# Mutational analysis of a minibinder against a Flavobacterium DUF6985 domain-containing protein

Target sequence: MGHKFWGKVNENWIGFLSDVKFKTPYLKKEEIEIYLGRDTSIPSEQEMDDYEKTFRSFLDNIEVVISEIKKETFTRYKNIYAKYYEDFHRSGEKPLNLDTEDKHFEYVQDILYIRILKRNTLKILIRYDLDTEHGIEIKMKNNKIIAIGGIAA

Starting minibinder (68 residues): MKVYLELEGYDKKLYEKYLEKGKEFLLRYFEGDPKLEERVLRAFSDDAPGLLIHYSEDGSVSFKFLDN

Folding the sequences together gives this model.
């Protein structure tokens, strides 16, 4: 199926993949996959128009979005992981010394994909370098993080 | 095989489809980590400890390795 902005939209094992990929100078990884809607429902033309508006708004606010991601993932690091990685006696290894958001953001570069949902919402799935089992999934609404967590229990 | 699938807001007829999709998702997600890749593959064989895969209503995938 096709769309004037998204190009060809093909179903795969994750969902409805767009031809358009996400890239930004704030991330090392390029060509990040974008999935349109739920994986069980082929998006209508109107839904794809709405997803386009969501994605354009995301791009228009990308600096603020990246800044919020840096802040919230670093807060999560301090709360969950720093007790291990910054304490030689627990890890048995040299402390990582991740004392700024920017230093920590180097470990948050591997976005597997973005899923765009209704009502100006999107999800970002990250293969987190410091916890590859649990990862990080971020839910954003109106370009603000409303949920953050791992994908493993 | 000890793989269990929870589908939130999905047609139950999709169970086998999403079992295979969940396998492919996790193998892609764990790419480059041979221990976790093997753990997934063993859960889909007769002899491995279990795996629970959950598909949420909004299309997120989560999982849990089972200790049994």
């Amino acid at each position: 199926m096709g769309h004037k902005f998204w190009g060809k939209v093909n179903e795969n094992w994750i969902g409805f993949l767009s031809d358009v990929k996400f890239k930004t100078p704030y991330l090392k990884k390029e060509e990040i996959e974008i999935y349109l809607g739920r994986d069980t429902s082929i998006p209508s033309e109107q839904e794809m128009d709405d997803y386009e508006k969501t994605f354009r708004s995301f791009l228009d606010n990308i600096e603020v979005v990246i800044s919020e991601i840096k802040k919230e993932t670093f807060t999560r690091y301090k709360n969950i992981y720093a007790k291990y990685y910054e304490d030689f006696h627990r890890s048995g290894e040299k402390p990582l010394n991740l004392d700024t958001e920017d230093k920590h953001f180097e470990y948050v570069q591997d976005i597997l994909y973005i899923r765009i949902l209704k009502r100006n919402t999107l999800k970002i799935l990250i293969r987190y370098d410091l916890d590859t089992e649990h990862g990080i999934e971020i839910k954003m609404k109106n370009n603000k993080i409303i949920a953050i967590g791992g994908i493993a229990a | 095989m000890k793989v269990y699938l929870e589908l939130e807001g999905y047609d139950k007829k999709l169970y086998e489809k999403y079992l295979e999709k969940g396998k492919e998702f996790l193998l892609r997600y764990f790419e480059g980590d041979p221990k976790l890749e093997e753990r997934v593959l063993r859960a889909f064989s007769d002899d491995a400890p279990g795996l629970l895969i959950h598909y949420s209503e909004d299309g997120s995938v989560s999982f849990k390795f089972l200790d049994n």

The site includes a largely hydrophobic patch formed by target W13, L112, Y113, L125 and I151, bordered by charged residues such as E11, D39, K123, R127 and E133. Binder helix 1 lies across the patch, while binder strand 3 pairs with the backbone of target I151 and A153. All structures and all changes in binding described here are computational estimates, not measurements. Each candidate is compared with the template, the best design up to that point.

## 1. K21E

The predicted effect of K21E is to weaken binding greatly. Binder K21, in helix 1, rests against target W13, and the glutamate variant cannot be docked with confidence. An acid is probably unwelcome near target E11 and D39.

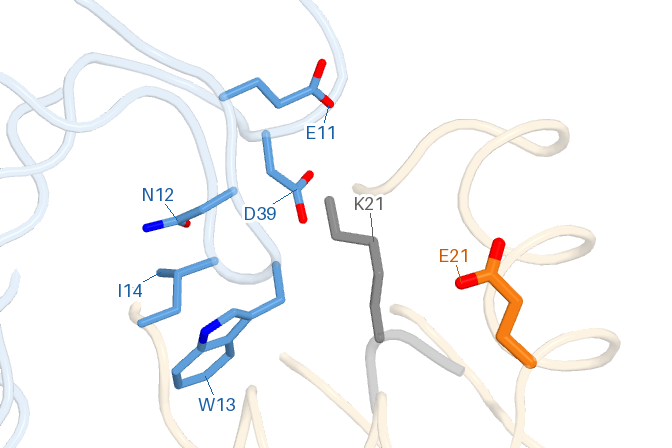
K21E (old side chain gray, new orange, target residues blue), overlaid on the template's pose near target E11, W13 and D39. Throughout, dashed lines are the polar contacts of just the one model drawn; the discussion ignores those that don't recur across predictions.

## 2. F63D

The F63D variant's predicted affinity sinks far below the template's. Binder F63, in strand 3, contacts target E133, I151 and A152. No reliable complex emerges with aspartate, which plausibly sacrifices nonpolar surface and repels E133.

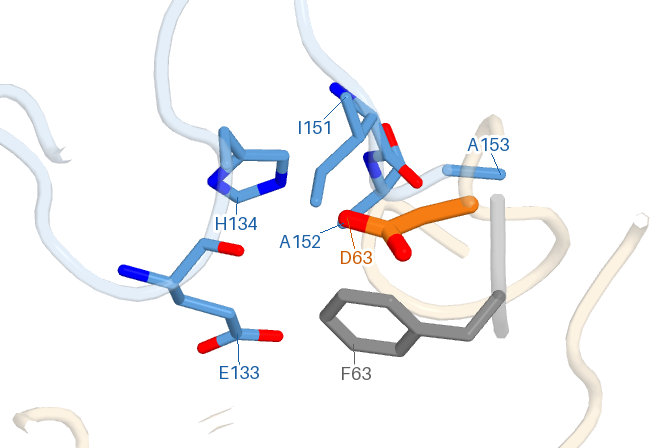
F63D overlaid on the template's pose near target E133, I151 and A152.

## 3. Y29T

Y29T is annotated as strongly affinity-reducing in the prediction. Binder Y29, in helix 1, lies against target L112, L125, R127 and I151 and hydrogen-bonds to the backbone of T132 and G135. The variant's placement is uncertain, and threonine is probably too short to fill this space.

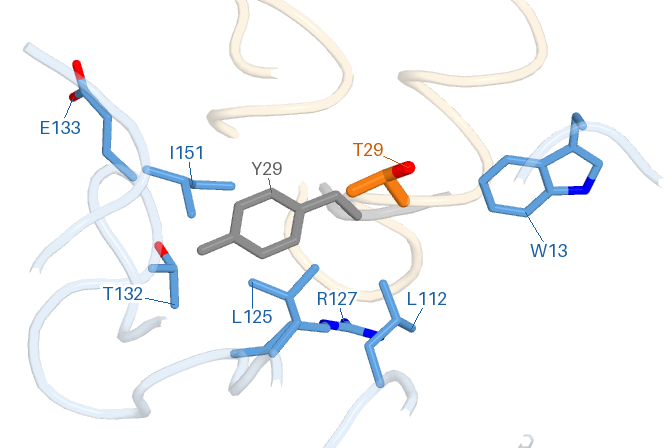
Y29T overlaid on the template's pose near target L112, L125, R127 and I151.

## 4. E31K

When E31K is introduced, predicted binding improves greatly. Either residue at this loop position hydrogen-bonds to target R127 through its backbone. Elsewhere, binder Y29 switches a hydrogen bond from target T132 to H134, and binder D58 loses its salt bridge to target K139. These contacts do not explain the size of the gain. The candidate becomes the template.

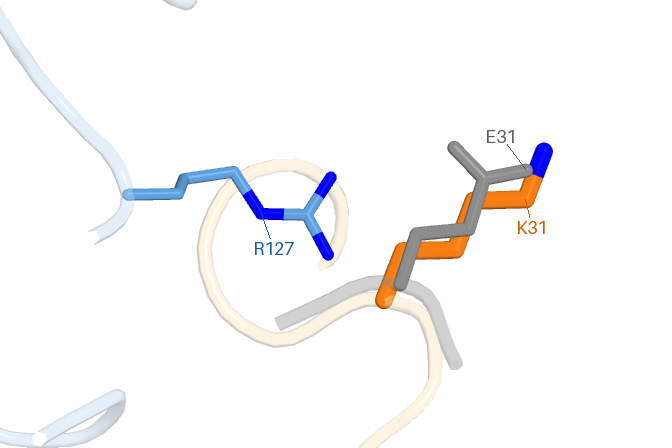
E31K beside target R127.

## 5. V61M

V61M is expected to weaken binding sharply. At this strand 3 position, valine and methionine alike only graze target I151. Binder R28 loses contact with target L112, and binder Y29 returns its hydrogen bond to target T132. The cost may be indirect, through altered packing within the binder.

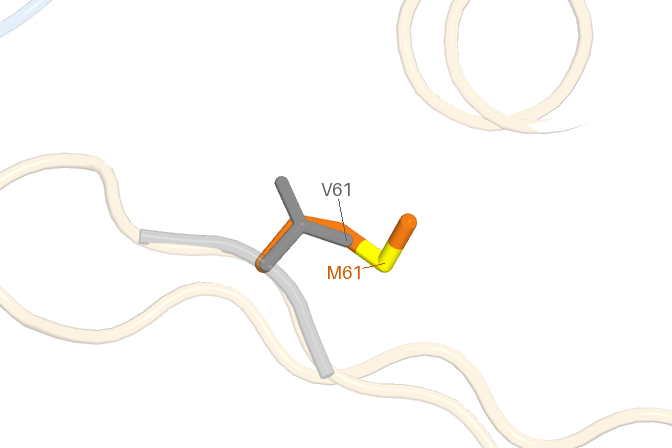
V61M, with no target residue close enough to be drawn.

## 6. F25Y

The F25Y variant's affinity probably falls well below the template's. Binder F25, in helix 1, nestles among target W13, Y113, L125 and I151. Tyrosine hydrogen-bonds to Y113 and reaches target I14 but leaves W13, L125 and I151. New polar contacts elsewhere apparently cannot replace that hydrophobic fit.

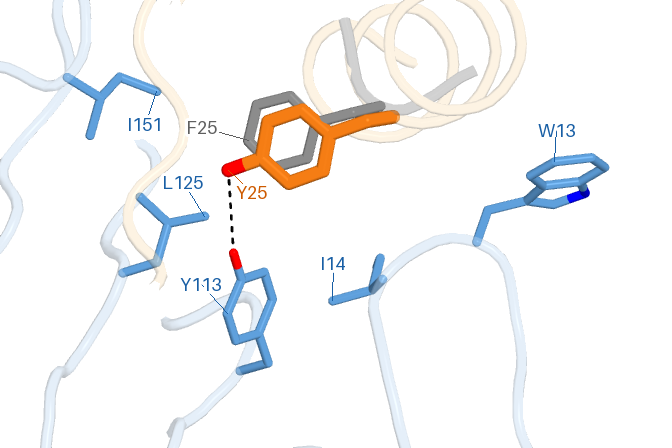
F25Y among target W13, I14, Y113, L125 and I151.

## 7. Y10W and D58S

The computed annotation for Y10W with D58S is strongly affinity-reducing. Both lie in binder loops: Y10 hydrogen-bonds to target D39, and D58 forms a salt bridge with target K123. The variant has no dependable binding mode. Losing either interaction could matter, but the mutations are not tested separately.

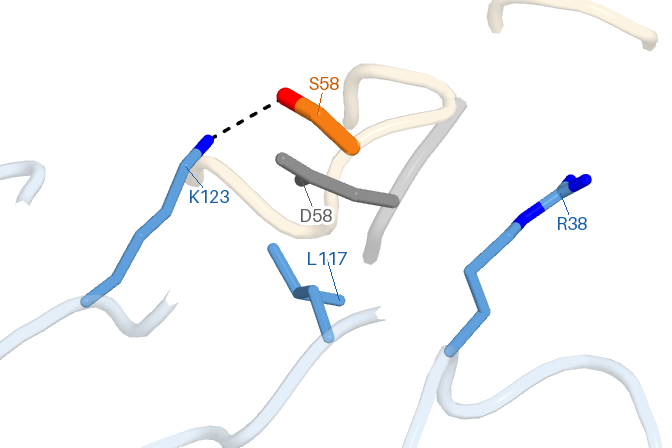
D58S near target R38, L117 and K123.

## 8. K17M and K64Q

With K17M and K64Q introduced, modelled binding declines steeply. Binder K17, in helix 1, forms a salt bridge with target E11, while binder K64, in strand 3, touches target A153. The complex is not confidently predicted. Methionine cannot keep the salt bridge, although neither mutation can be blamed alone.

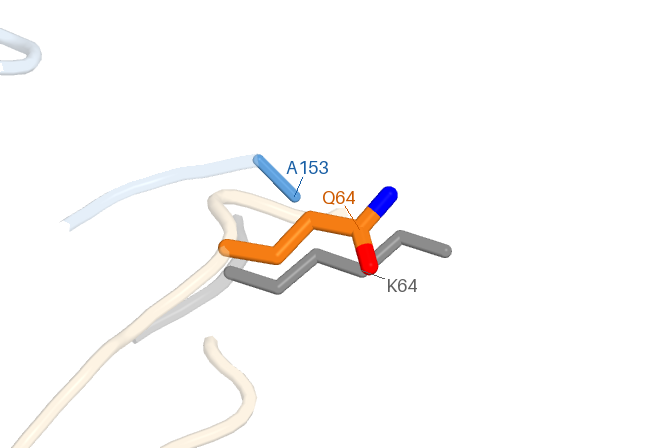
K64Q beside target A153.

## 9. K21R and Y29F

Together, K21R and Y29F are predicted to strengthen binding. Binder R21 stays against target W13, trades the lysine's salt bridge with target D39 for one with E11, and hydrogen-bonds to the N12 backbone. Binder F29 gives up the tyrosine's hydrogen bonds to target H134 and G135 and packs against them instead, retaining L125, R127 and I151. The gain cannot be apportioned, and both mutations enter the template.

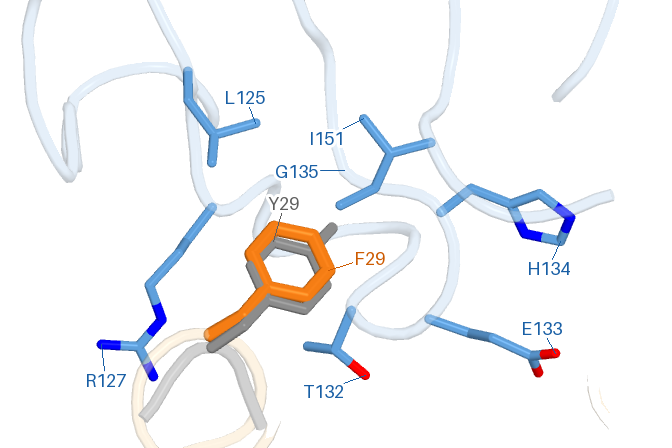
Y29F among target L125, R127, H134, G135 and I151.

## 10. F25L

The F25L variant's expected affinity drops far below the template's. Leucine touches target I14 and Y113 but loses the phenylalanine's contacts with W13, L125 and I151. Hydrophobicity alone seems insufficient without the ring's shape.

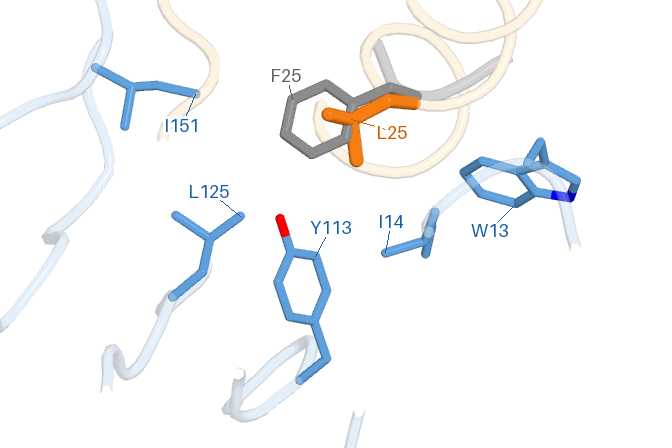
F25L among target W13, I14, Y113, L125 and I151.

## 11. F29E

F29E is classed as strongly affinity-reducing by prediction. Binder F29 covers target L125 and I151 beside R127, and the glutamate variant finds no convincing position. Like Y29T, this suggests that the pocket needs a large ring, even with an arginine nearby to pair with an acid.

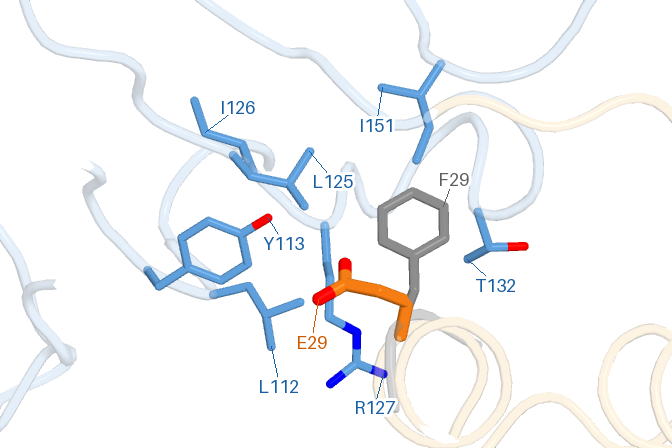
F29E overlaid on the template's pose near target L125, R127 and I151.

## 12. F25V

When F25V is introduced, computed binding declines severely. The variant yields no trustworthy complex. Valine, smaller still than leucine, probably cannot span the surface from target W13 to I151 that phenylalanine covers.

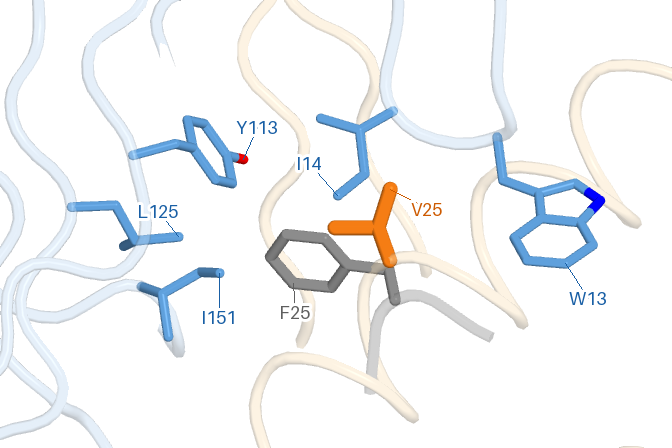
F25V near target W13, Y113, L125 and I151.

## 13. S60Y

In the model, S60Y weakens binding substantially. Binder S60, in strand 3, hydrogen-bonds to target K123 and E137, whereas tyrosine merely leans against them. Binder R28 and F29 also lose hydrogen bonds to the target. This charged spot appears to suit a small polar residue.

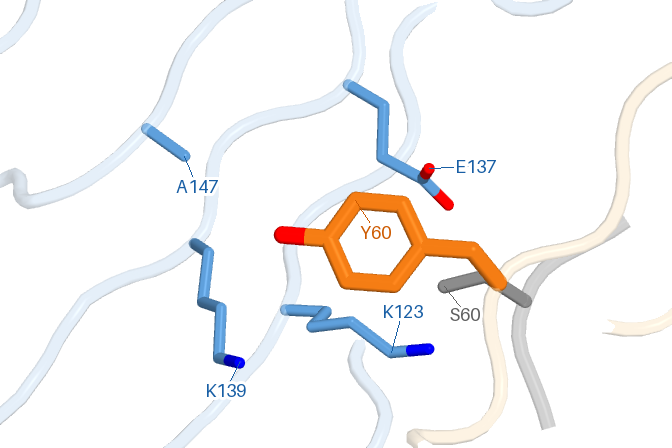
S60Y beside target K123 and E137.

## 14. R21E

The R21E variant's affinity probably lies far below the template's. Glutamate cannot reproduce the arginine's salt bridge with target E11, and the docking becomes unreliable. As with K21E, repulsion from the target's nearby acids is a likely cause.

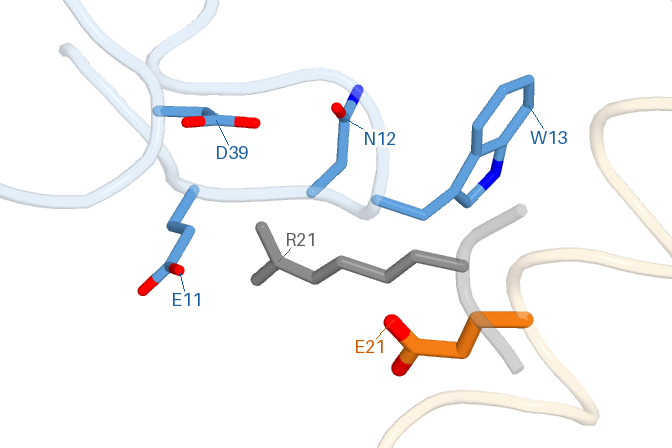
R21E overlaid on the template's pose near target E11, W13 and D39.

## 15. F25Y

On the template carrying R21 and F29, the predicted annotation for F25Y is affinity-reducing, though less severely than before. Tyrosine again hydrogen-bonds to target Y113 while losing W13, L125 and I151. Binder F29 also loses contact with target H134. The hydroxyl seems to displace the ring from its hydrophobic seat.

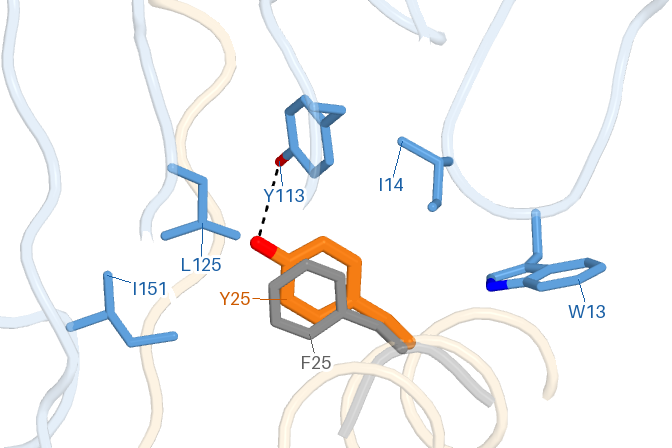
F25Y among target W13, Y113, L125 and I151.

## 16. F63M

Once F63M is introduced, predicted binding falls markedly. Methionine preserves the backbone pairing with target I151 and A153 and still touches A152, but no longer packs against E133 or I151. Strand pairing thus appears insufficient without the phenylalanine's side-chain contacts.

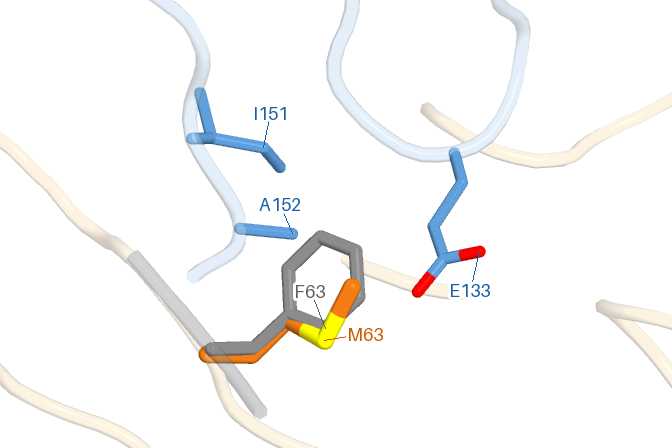
F63M beside target E133, I151 and A152.

## 17. K17F and F63W

The expected effect of K17F with F63W is much weaker binding. The former removes the charge that pairs with target E11, and the latter puts a bulkier ring beside target E133, I151 and A152. With no credible complex and the mutations made together, the cause remains unresolved.

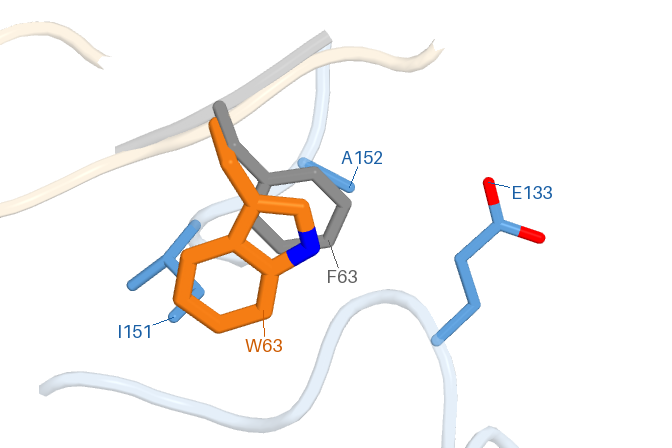
F63W overlaid on the template's pose near target E133, I151 and A152.

## 18. Y10R

The Y10R variant's affinity probably rises above the template's. Arginine in this binder loop replaces the tyrosine's hydrogen bond to target D39 with a salt bridge and keeps contact with target T40. Binder E57 gains a salt bridge with target R38, while binder G9 loses its hydrogen bond to that residue. Better charge pairing plausibly explains the gain, and Y10R is kept.

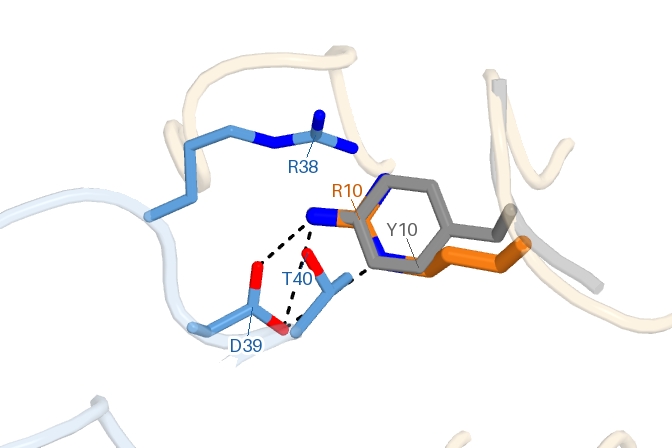
Y10R beside target R38, D39 and T40.

## Final design and preferences of the target

The best design overall carries Y10R, K21R, Y29F and E31K. Its interface is confidently modelled, and it is predicted to bind far better than the starting design.

Final sequence: MKVYLELEGRDKKLYEKYLERGKEFLLRFFKGDPKLEERVLRAFSDDAPGLLIHYSEDGSVSFKFLDN

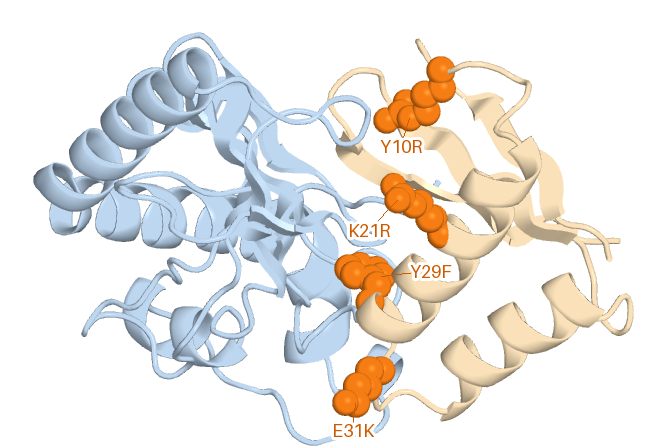
The final complex, with the target pale blue, the binder pale orange and side chains that differ from the start as orange spheres.

The predictions favor aromatic anchors at binder positions 25, 29 and 63. Phenylalanine is preferred at 25, against target W13, Y113, L125 and I151, and at 63, where the strand pairs with the target's terminal segment. Position 29 accepts tyrosine or phenylalanine, the latter tested only alongside K21R.

Around this core, the predictions favor basic residues at binder positions 10 and 21, facing target D39 and E11, and lysine at 31, for reasons the contacts leave open. Serine suits binder position 60, between target K123 and E137, and valine is preferred to methionine at 61. The salt bridges from binder K17 and D58 seem worth keeping, though they are altered only in double mutants.

The changes to avoid, on these predictions, are smaller or acidic residues at the aromatic anchors, a hydroxyl on the ring at 25, an acid at 21 and added bulk at 60 or 61.